Substitutions in a nanobody against a ComGF family competence protein

The target is a ComGF family competence protein from an unclassified Virgibacillus, possibly a single domain of it: MLKSISNQSDIHELSIQQFFQHLRNEVMQATDIRIVANKLLLESNGATVSFELYQELIRRQVNGLGHEIYVRGVKDFSLAPLSYGFQIIITSTEGDTFEKDIILYE

The starting nanobody, numbered sequentially along its chain, is: EVQLQESGGGLVQAGGSLRLSCAASGSISILSVMGWYRQAPGKQREVVAVIDSAGSTNYVDSVKGRFTISRDNAKNTVYLQMNSLKPEDTAVYYCNVKNGFRNPKDEWGKGTLVTVSS

Predicted structure:
Amino acid sequence: MLKSISNQSDIHELSIQQFFQHLRNEVMQATDIRIVANKLLLESNGATVSFELYQELIRRQVNGLGHEIYVRGVKDFSLAPLSYGFQIIITSTEGDTFEKDIILYE
Amino acid sequence: EVQLQESGGGLVQAGGSLRLSCAASGSISILSVMGWYRQAPGKQREVVAVIDSAGSTNYVDSVKGRFTISRDNAKNTVYLQMNSLKPEDTAVYYCNVKNGFRNPKDEWGKGTLVTVSS
């Protein structure tokens, strides 16, 4: 039974958690991962997949093409290396902050 | 492909200092480990110091307190500050990157000679 969504902050959290899950799945299939100019770049099946902040949206592109939107209402999309993976921090336009550590090995 | 360019080697008196630099060209993985290795005449190449993308370091015991590894991710450059140099530190110093996280590949520089005279 789905929980009722009662305000915009709940909607942002749900969409951001769905994005984290989709991203984790793509990361686990990638052959390499880079952070360049605050874009997350994934090498997959001979193509470069990117996730970036664009006009308050997190969008996905393939080889620099396309406009696939994953999250709306984003003020900041921050990426930092960790010894075991990397951390994502998303700040919504409402000021809420969401973070996820993506573990790549060990 | 990644290419590594070392600089900063040379001849120095015991007790002196040198700073080695190594710039990497090409694509560097988020989980890359960069480091310095050395090979003295007649000896096996040994690790000196390593540093990951998050700045975590490890050193061989013989250089702890004397050598400092650092890394500039924006420039894809690793540095080795070598202080209180001893004749035993004389070797060819090699820059290394372990690039990739699924199937990491060792990439090596050509090496730079460090000679420490008494």

All structures and outcomes here come from a structural model and remain unverified by experiment.

The first candidate, V33I in CDR1, is predicted to improve binding and becomes the running best. Neither side chain touches the target consistently, but the pose shifts. The binder's Ile30 moves its backbone hydrogen bonding from target Ile33 to Ile35. Binder Ser29 leaves target Asp32 for Arg34 and the Ile35 backbone, while binder Ser27 loses its bond to Arg34. The extra methylene may act indirectly, by repositioning the loop.

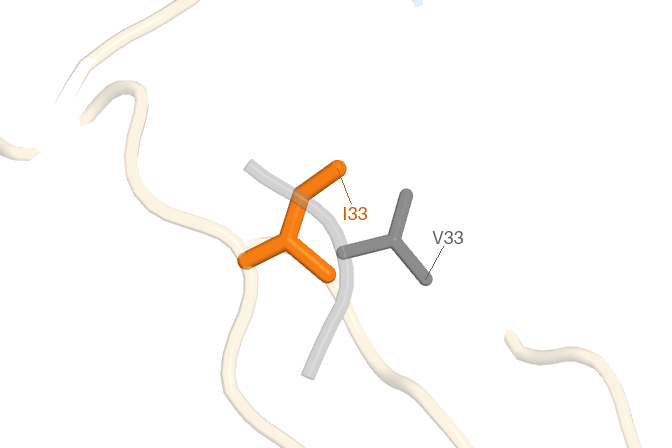
V33I has no target residue close enough to draw; in the close-ups, old side chains are gray, new ones orange and target residues blue. The close-ups each come from a single predicted structure, whose polar contacts are dashed; the text counts only contacts that most of the models share.

S29G is computed to be unfavorable. The binder's Ser29 rests against target Arg34 and hydrogen-bonds to the Ile35 backbone, whereas the glycine version cannot be placed reliably. Losing the hydroxyl and loosening the loop could both contribute.

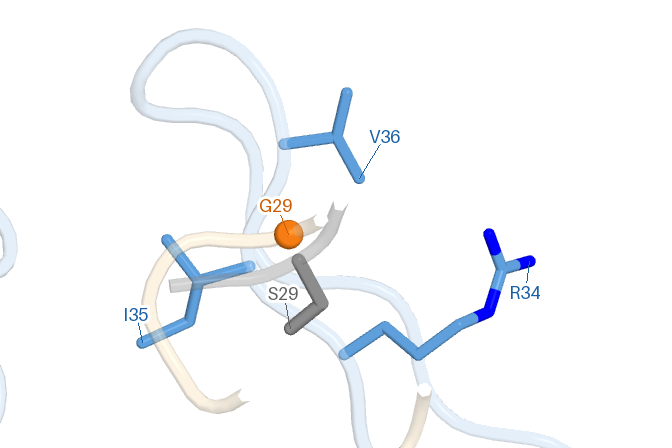
S29G beside target Arg34, Ile35 and Val36.

I28L comes out ahead in the prediction and is carried forward. This CDR1 side chain only grazes the target, at Ile35 and Val36 before and Arg34 afterward. The pose shifts again, restoring the original hydrogen bonds: binder Ser27 to target Arg34, Ser29 to Asp32, and Ile30 to the Ile33 backbone in place of Ile35. Moving the side chain's branch point probably changes how the loop sits.

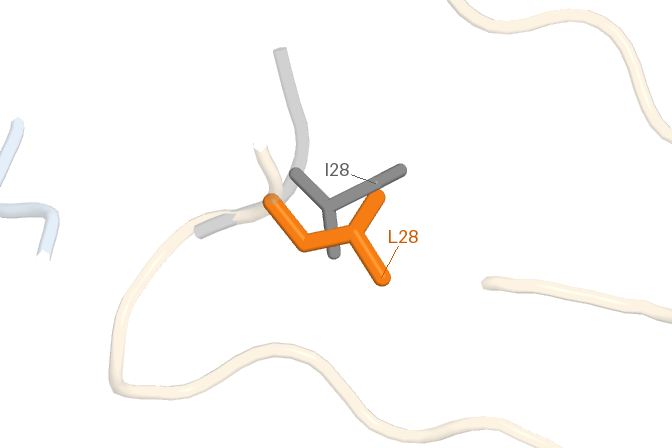
I28L, with the old binder laid onto the new pose and no target residue near enough to draw.

R102Y in CDR3 underperforms badly in silico. The binder's Arg102 hydrogen-bonds to the backbone of target Met28 and Ala30, and with tyrosine the model finds no dependable arrangement. A flexible guanidinium donor suits exposed carbonyls in a way that a rigid phenol probably cannot match.

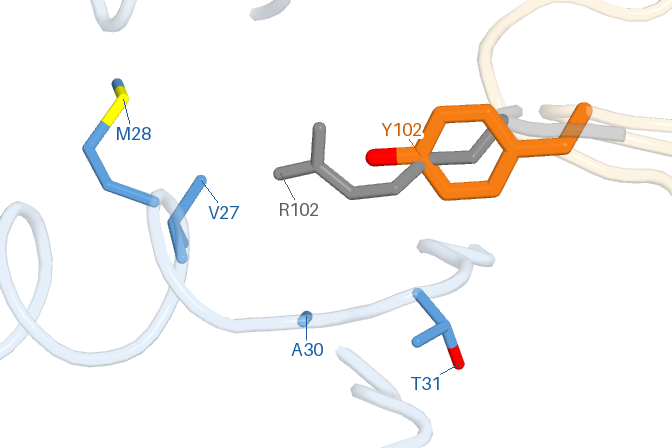
R102Y near target Val27, Met28, Ala30 and Thr31.

D52P in CDR2 is predicted to impair binding. The binder's Asp52 leans on target Ser83 and hydrogen-bonds to it, while proline, lacking a polar side chain, keeps no lasting contact. Binder Ala54 gains target Pro81, but Phe101 loses target Leu104. The missing polar anchor is a plausible cause.

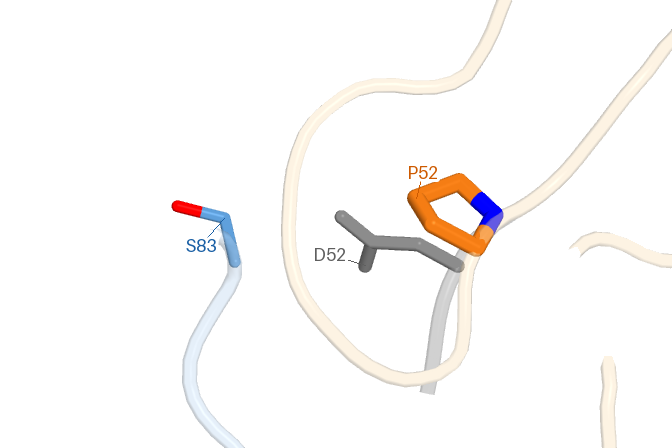
D52P beside target Ser83.

Nearby, A54M falls far behind in the prediction. The binder's Ala54 fits against target Leu82, but methionine leaves the pose uncertain. There may be too little room for a long side chain.

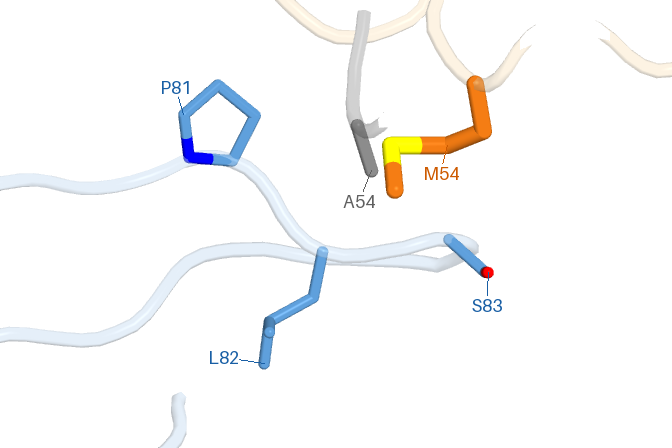
A54M beside target Pro81, Leu82 and Ser83.

F101R in CDR3 is computed to be unfavorable. The binder's Phe101 lies across target Thr31, Asp32, Ile33 and Leu104. Arginine keeps Thr31 and Ile33 and adds hydrogen bonds to the Val27 and Ala30 backbone, but binder Arg102 loses its own bond to Ala30, and binder Asp52 packs less against Ser83. The new bonds apparently do not repay the loss of the ring.

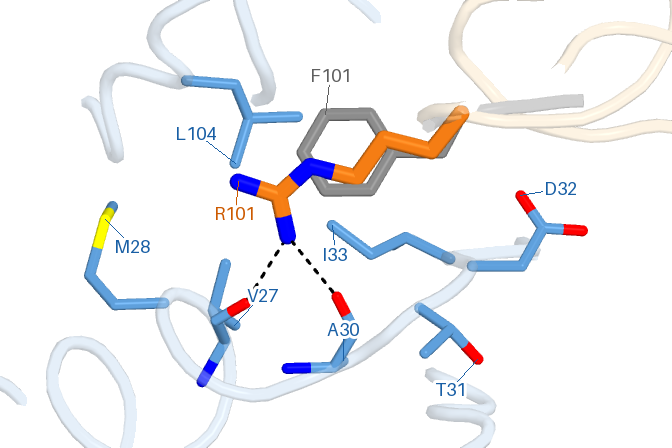
F101R among target residues including Val27, Ala30, Thr31 and Ile33.

S29D underperforms in silico. The binder's Ser29 hydrogen-bonds to target Asp32, whereas aspartate moves to Arg34 and the Ile35 backbone, perhaps repelled by the like charge. The pose shifts with it: binder Ile30 trades target Ile33 for Ala80 and a backbone bond to Ile35, and binder Ser27 releases Arg34. Together with the glycine result, this suggests a preference for a small, neutral hydroxyl.

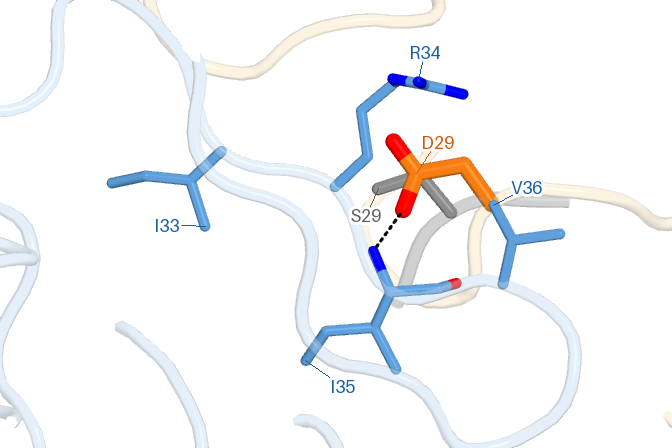
S29D near target Ile33, Arg34, Ile35 and Val36, with the old binder laid onto the new pose.

R102F is predicted to impair binding severely. The binder loses arginine's bonds to the backbone of target Met28 and Ala30 and adopts a different pose. Phe102 now covers target Thr31, Asp32, Ile33 and Leu104, the patch Phe101 occupies in the running best, and bonds to Asp32 through its backbone. Like tyrosine, it seems unable to replace arginine's polar role.

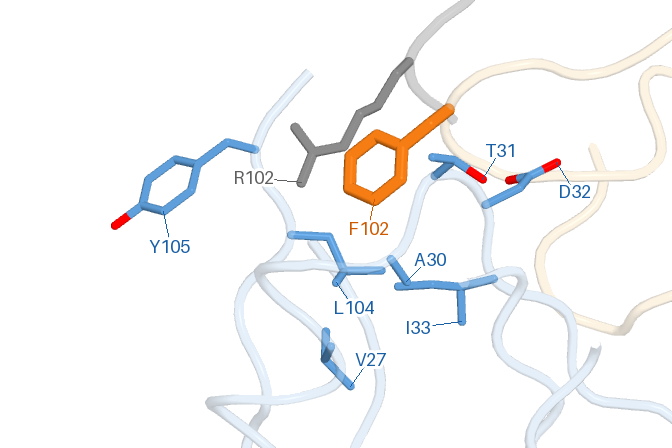
R102F with target residues including Thr31, Asp32, Ile33 and Leu104.

D52S is computed to be strongly unfavorable. Where the binder's aspartate holds target Ser83, serine yields no trustworthy placement. Since proline also falls behind, the carboxylate's reach or charge likely matters, and polarity alone seems insufficient.

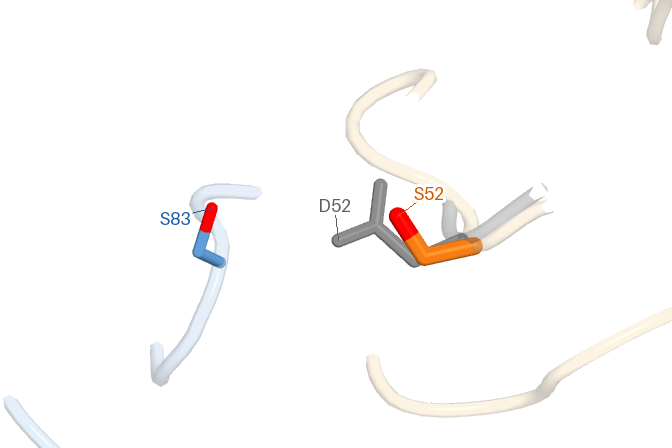
D52S next to target Ser83.

L31K in CDR1 outperforms by a wide margin in silico and becomes the running best. Like leucine, the binder's lysine lies against target Leu104, but it also hydrogen-bonds to the Ser83 backbone. Meanwhile, binder Arg102 exchanges its bonds to target Met28 and Ala30 for bonds to the backbone of Thr31 and Tyr105. Lysine's hydrocarbon stem and amine tip appear to suit a site offering both a nonpolar surface and a carbonyl.

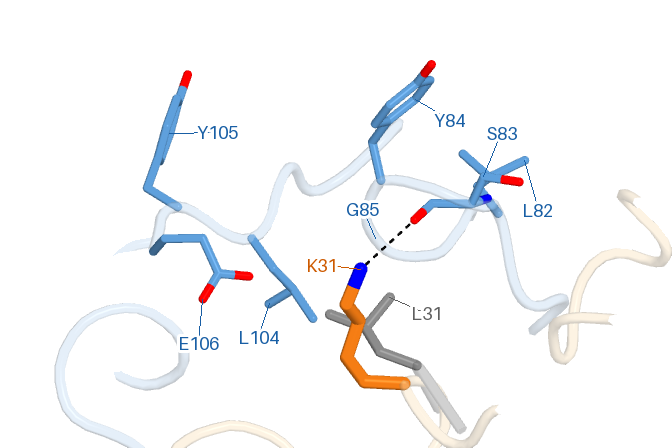
L31K among target residues including Ser83, Leu104, Tyr105 and Glu106.

Reversing that charge with K31E comes out far behind in the prediction. Glutamate still touches target Leu104 but cannot donate a hydrogen bond to the Ser83 backbone, and binder Arg102 loses its hold on target Thr31 and Tyr105. This supports a role for the amine beyond simple packing.

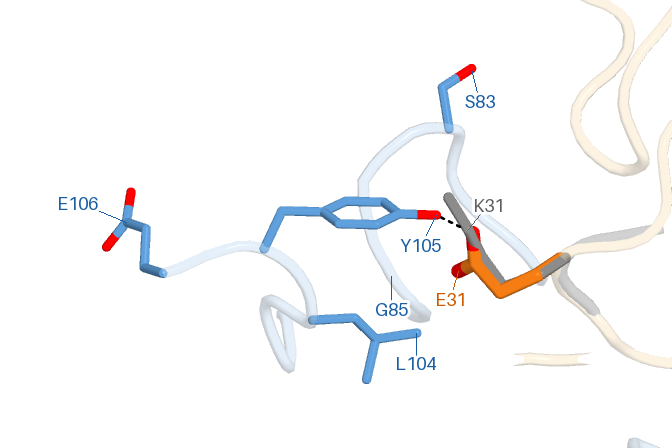
K31E near target Ser83, Gly85, Leu104, Tyr105 and Glu106.

L28E is predicted to impair binding greatly. The binder's Leu28 merely brushes target Arg34, yet glutamate leaves the model unsure of the complex. So faint a contact does not explain the drop, although a hydrophobic residue here may support the loop's shape.

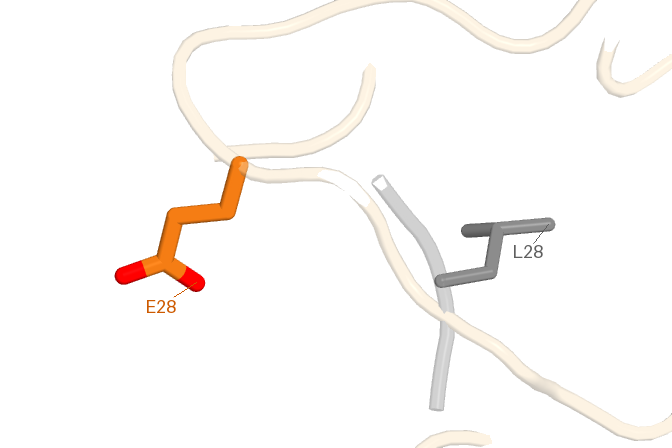
L28E, with the variant laid onto the earlier design's pose and no target residue close enough to draw.

K31Y also underperforms heavily in silico. Tyrosine gives up lysine's bond to target Ser83, instead meeting target Ile33 and Tyr84 and bonding to the Leu104 backbone. Binder Ile30 trades target Leu104 for Gly85, and binder Phe101 loses Thr31 and its backbone bond to Asp32. The bulky ring may disturb its neighbors.

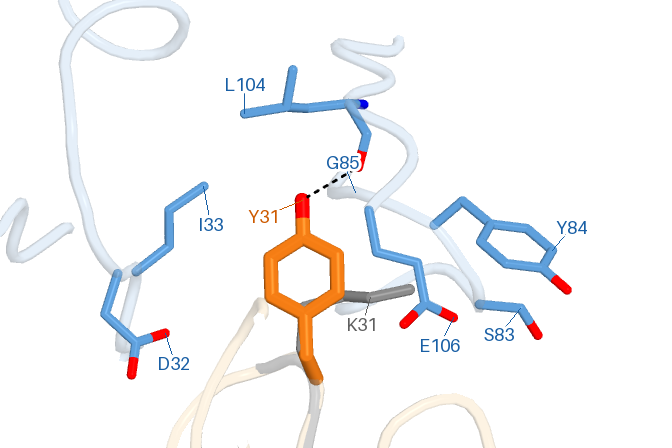
K31Y among target residues including Ile33, Ser83, Tyr84 and Leu104.

A54I is computed to be unfavorable. Isoleucine extends alanine's contact with target Leu82 to Pro81 and Ser83, but binder Asp52 loses its hydrogen bond to Ser83 and binder Ser53 loses Pro81. As with methionine, added bulk seems to crowd this part of the interface.

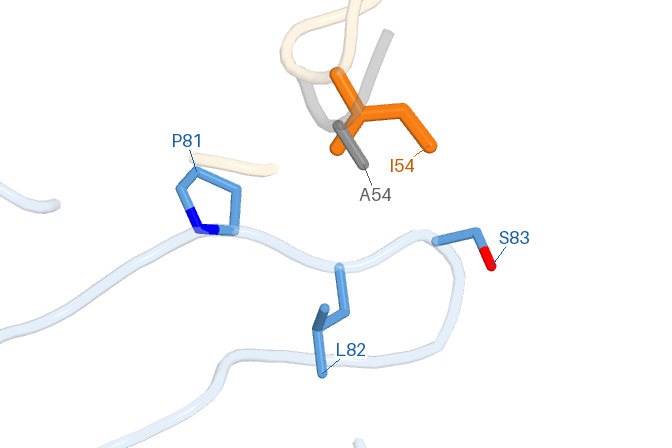
A54I against target Pro81, Leu82 and Ser83.

F101Y leaves predicted binding essentially unchanged, and the running best keeps phenylalanine. Both rings cover target Thr31, Asp32, Ile33 and Leu104, and both residues bond to Asp32 through their backbone. Tyrosine swaps packing against target Tyr105 and Glu106 for a hydrogen bond to the Tyr105 backbone, apparently an even trade.

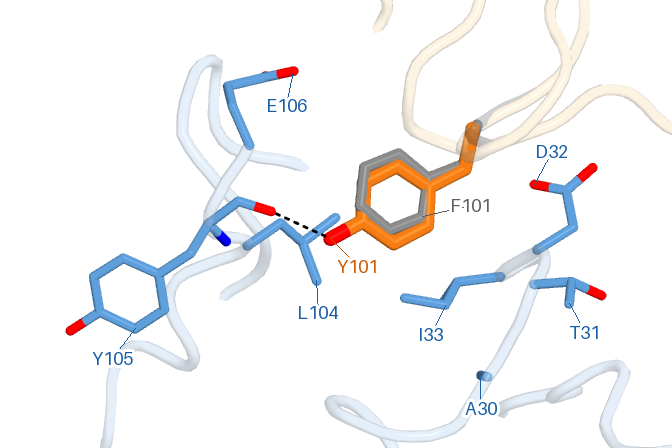
F101Y with target residues including Thr31, Asp32, Ile33, Leu104 and Tyr105.

F101R, now in the presence of binder Lys31, comes out far behind in the prediction. Arginine bonds to the backbone of target Ala30 and Tyr105 and still touches Asp32, Ile33 and Leu104, but loses phenylalanine's backbone bond to Asp32. Binder Arg102 loses its bonds to Thr31 and Tyr105, and binder Asp52 its bond to Ser83. Both arginine candidates suggest that a ring here helps keep Arg102 in place.

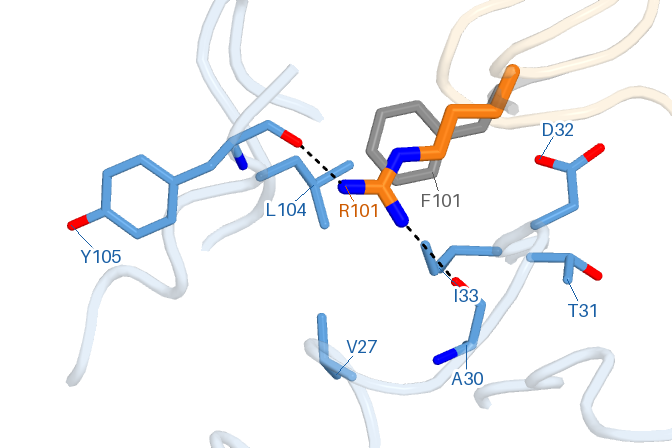
F101R near target residues including Ala30, Asp32, Ile33, Leu104 and Tyr105.

G100K in CDR3 is predicted to impair binding. Like glycine, lysine only skims target Asp32, so the opposite charges form no evident salt bridge, though binder Arg102 gains a bond to the target's Ala30 backbone. The contacts leave the decline unexplained; the loop may need glycine's conformational freedom.

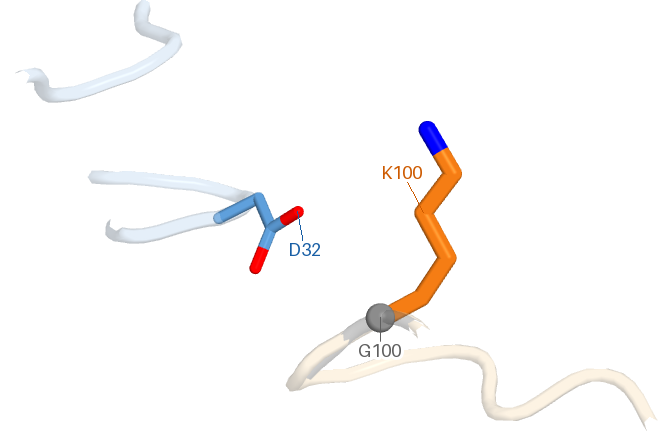
G100K near target Asp32.

The best design overall carries V33I, I28L and L31K, and is predicted to bind far better than the starting nanobody, with a confidently modelled interface: EVQLQESGGGLVQAGGSLRLSCAASGSLSIKSIMGWYRQAPGKQREVVAVIDSAGSTNYVDSVKGRFTISRDNAKNTVYLQMNSLKPEDTAVYYCNVKNGFRNPKDEWGKGTLVTVSS

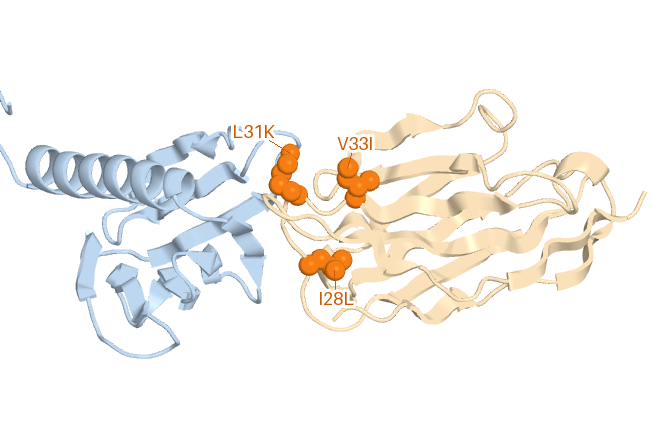
The final complex, with the target pale blue, the binder pale orange and side chains that differ from the start as orange spheres.

The predictions favor a binder that engages the target's strand from Thr31 to Ile35 together with the regions around Ser83 and Leu104. In CDR1, Ile30 pairs with the backbone of target Ile33 and fills a largely hydrophobic patch including Ile35, Phe86 and Leu104, while Ser27 and Ser29 bond to target Arg34 and Asp32. The largest computed gain comes from lysine at binder position 31, which combines packing on Leu104 with a bond to the Ser83 backbone. Binder Leu28 and Ile33 seem to help indirectly.

In CDR2, the predictions favor aspartate at position 52 for target Ser83 and a small alanine at 54 for Leu82. In CDR3, they favor glycine at 100, phenylalanine or tyrosine at 101, and arginine at 102 to bond with the target's backbone. They argue against acidic residues at binder positions 28, 29 and 31, glycine at 29, rings at 31 and 102, proline or serine at 52, bulk at 54 and arginine at 101, since even added contacts can lose out when neighboring hydrogen bonds are sacrificed.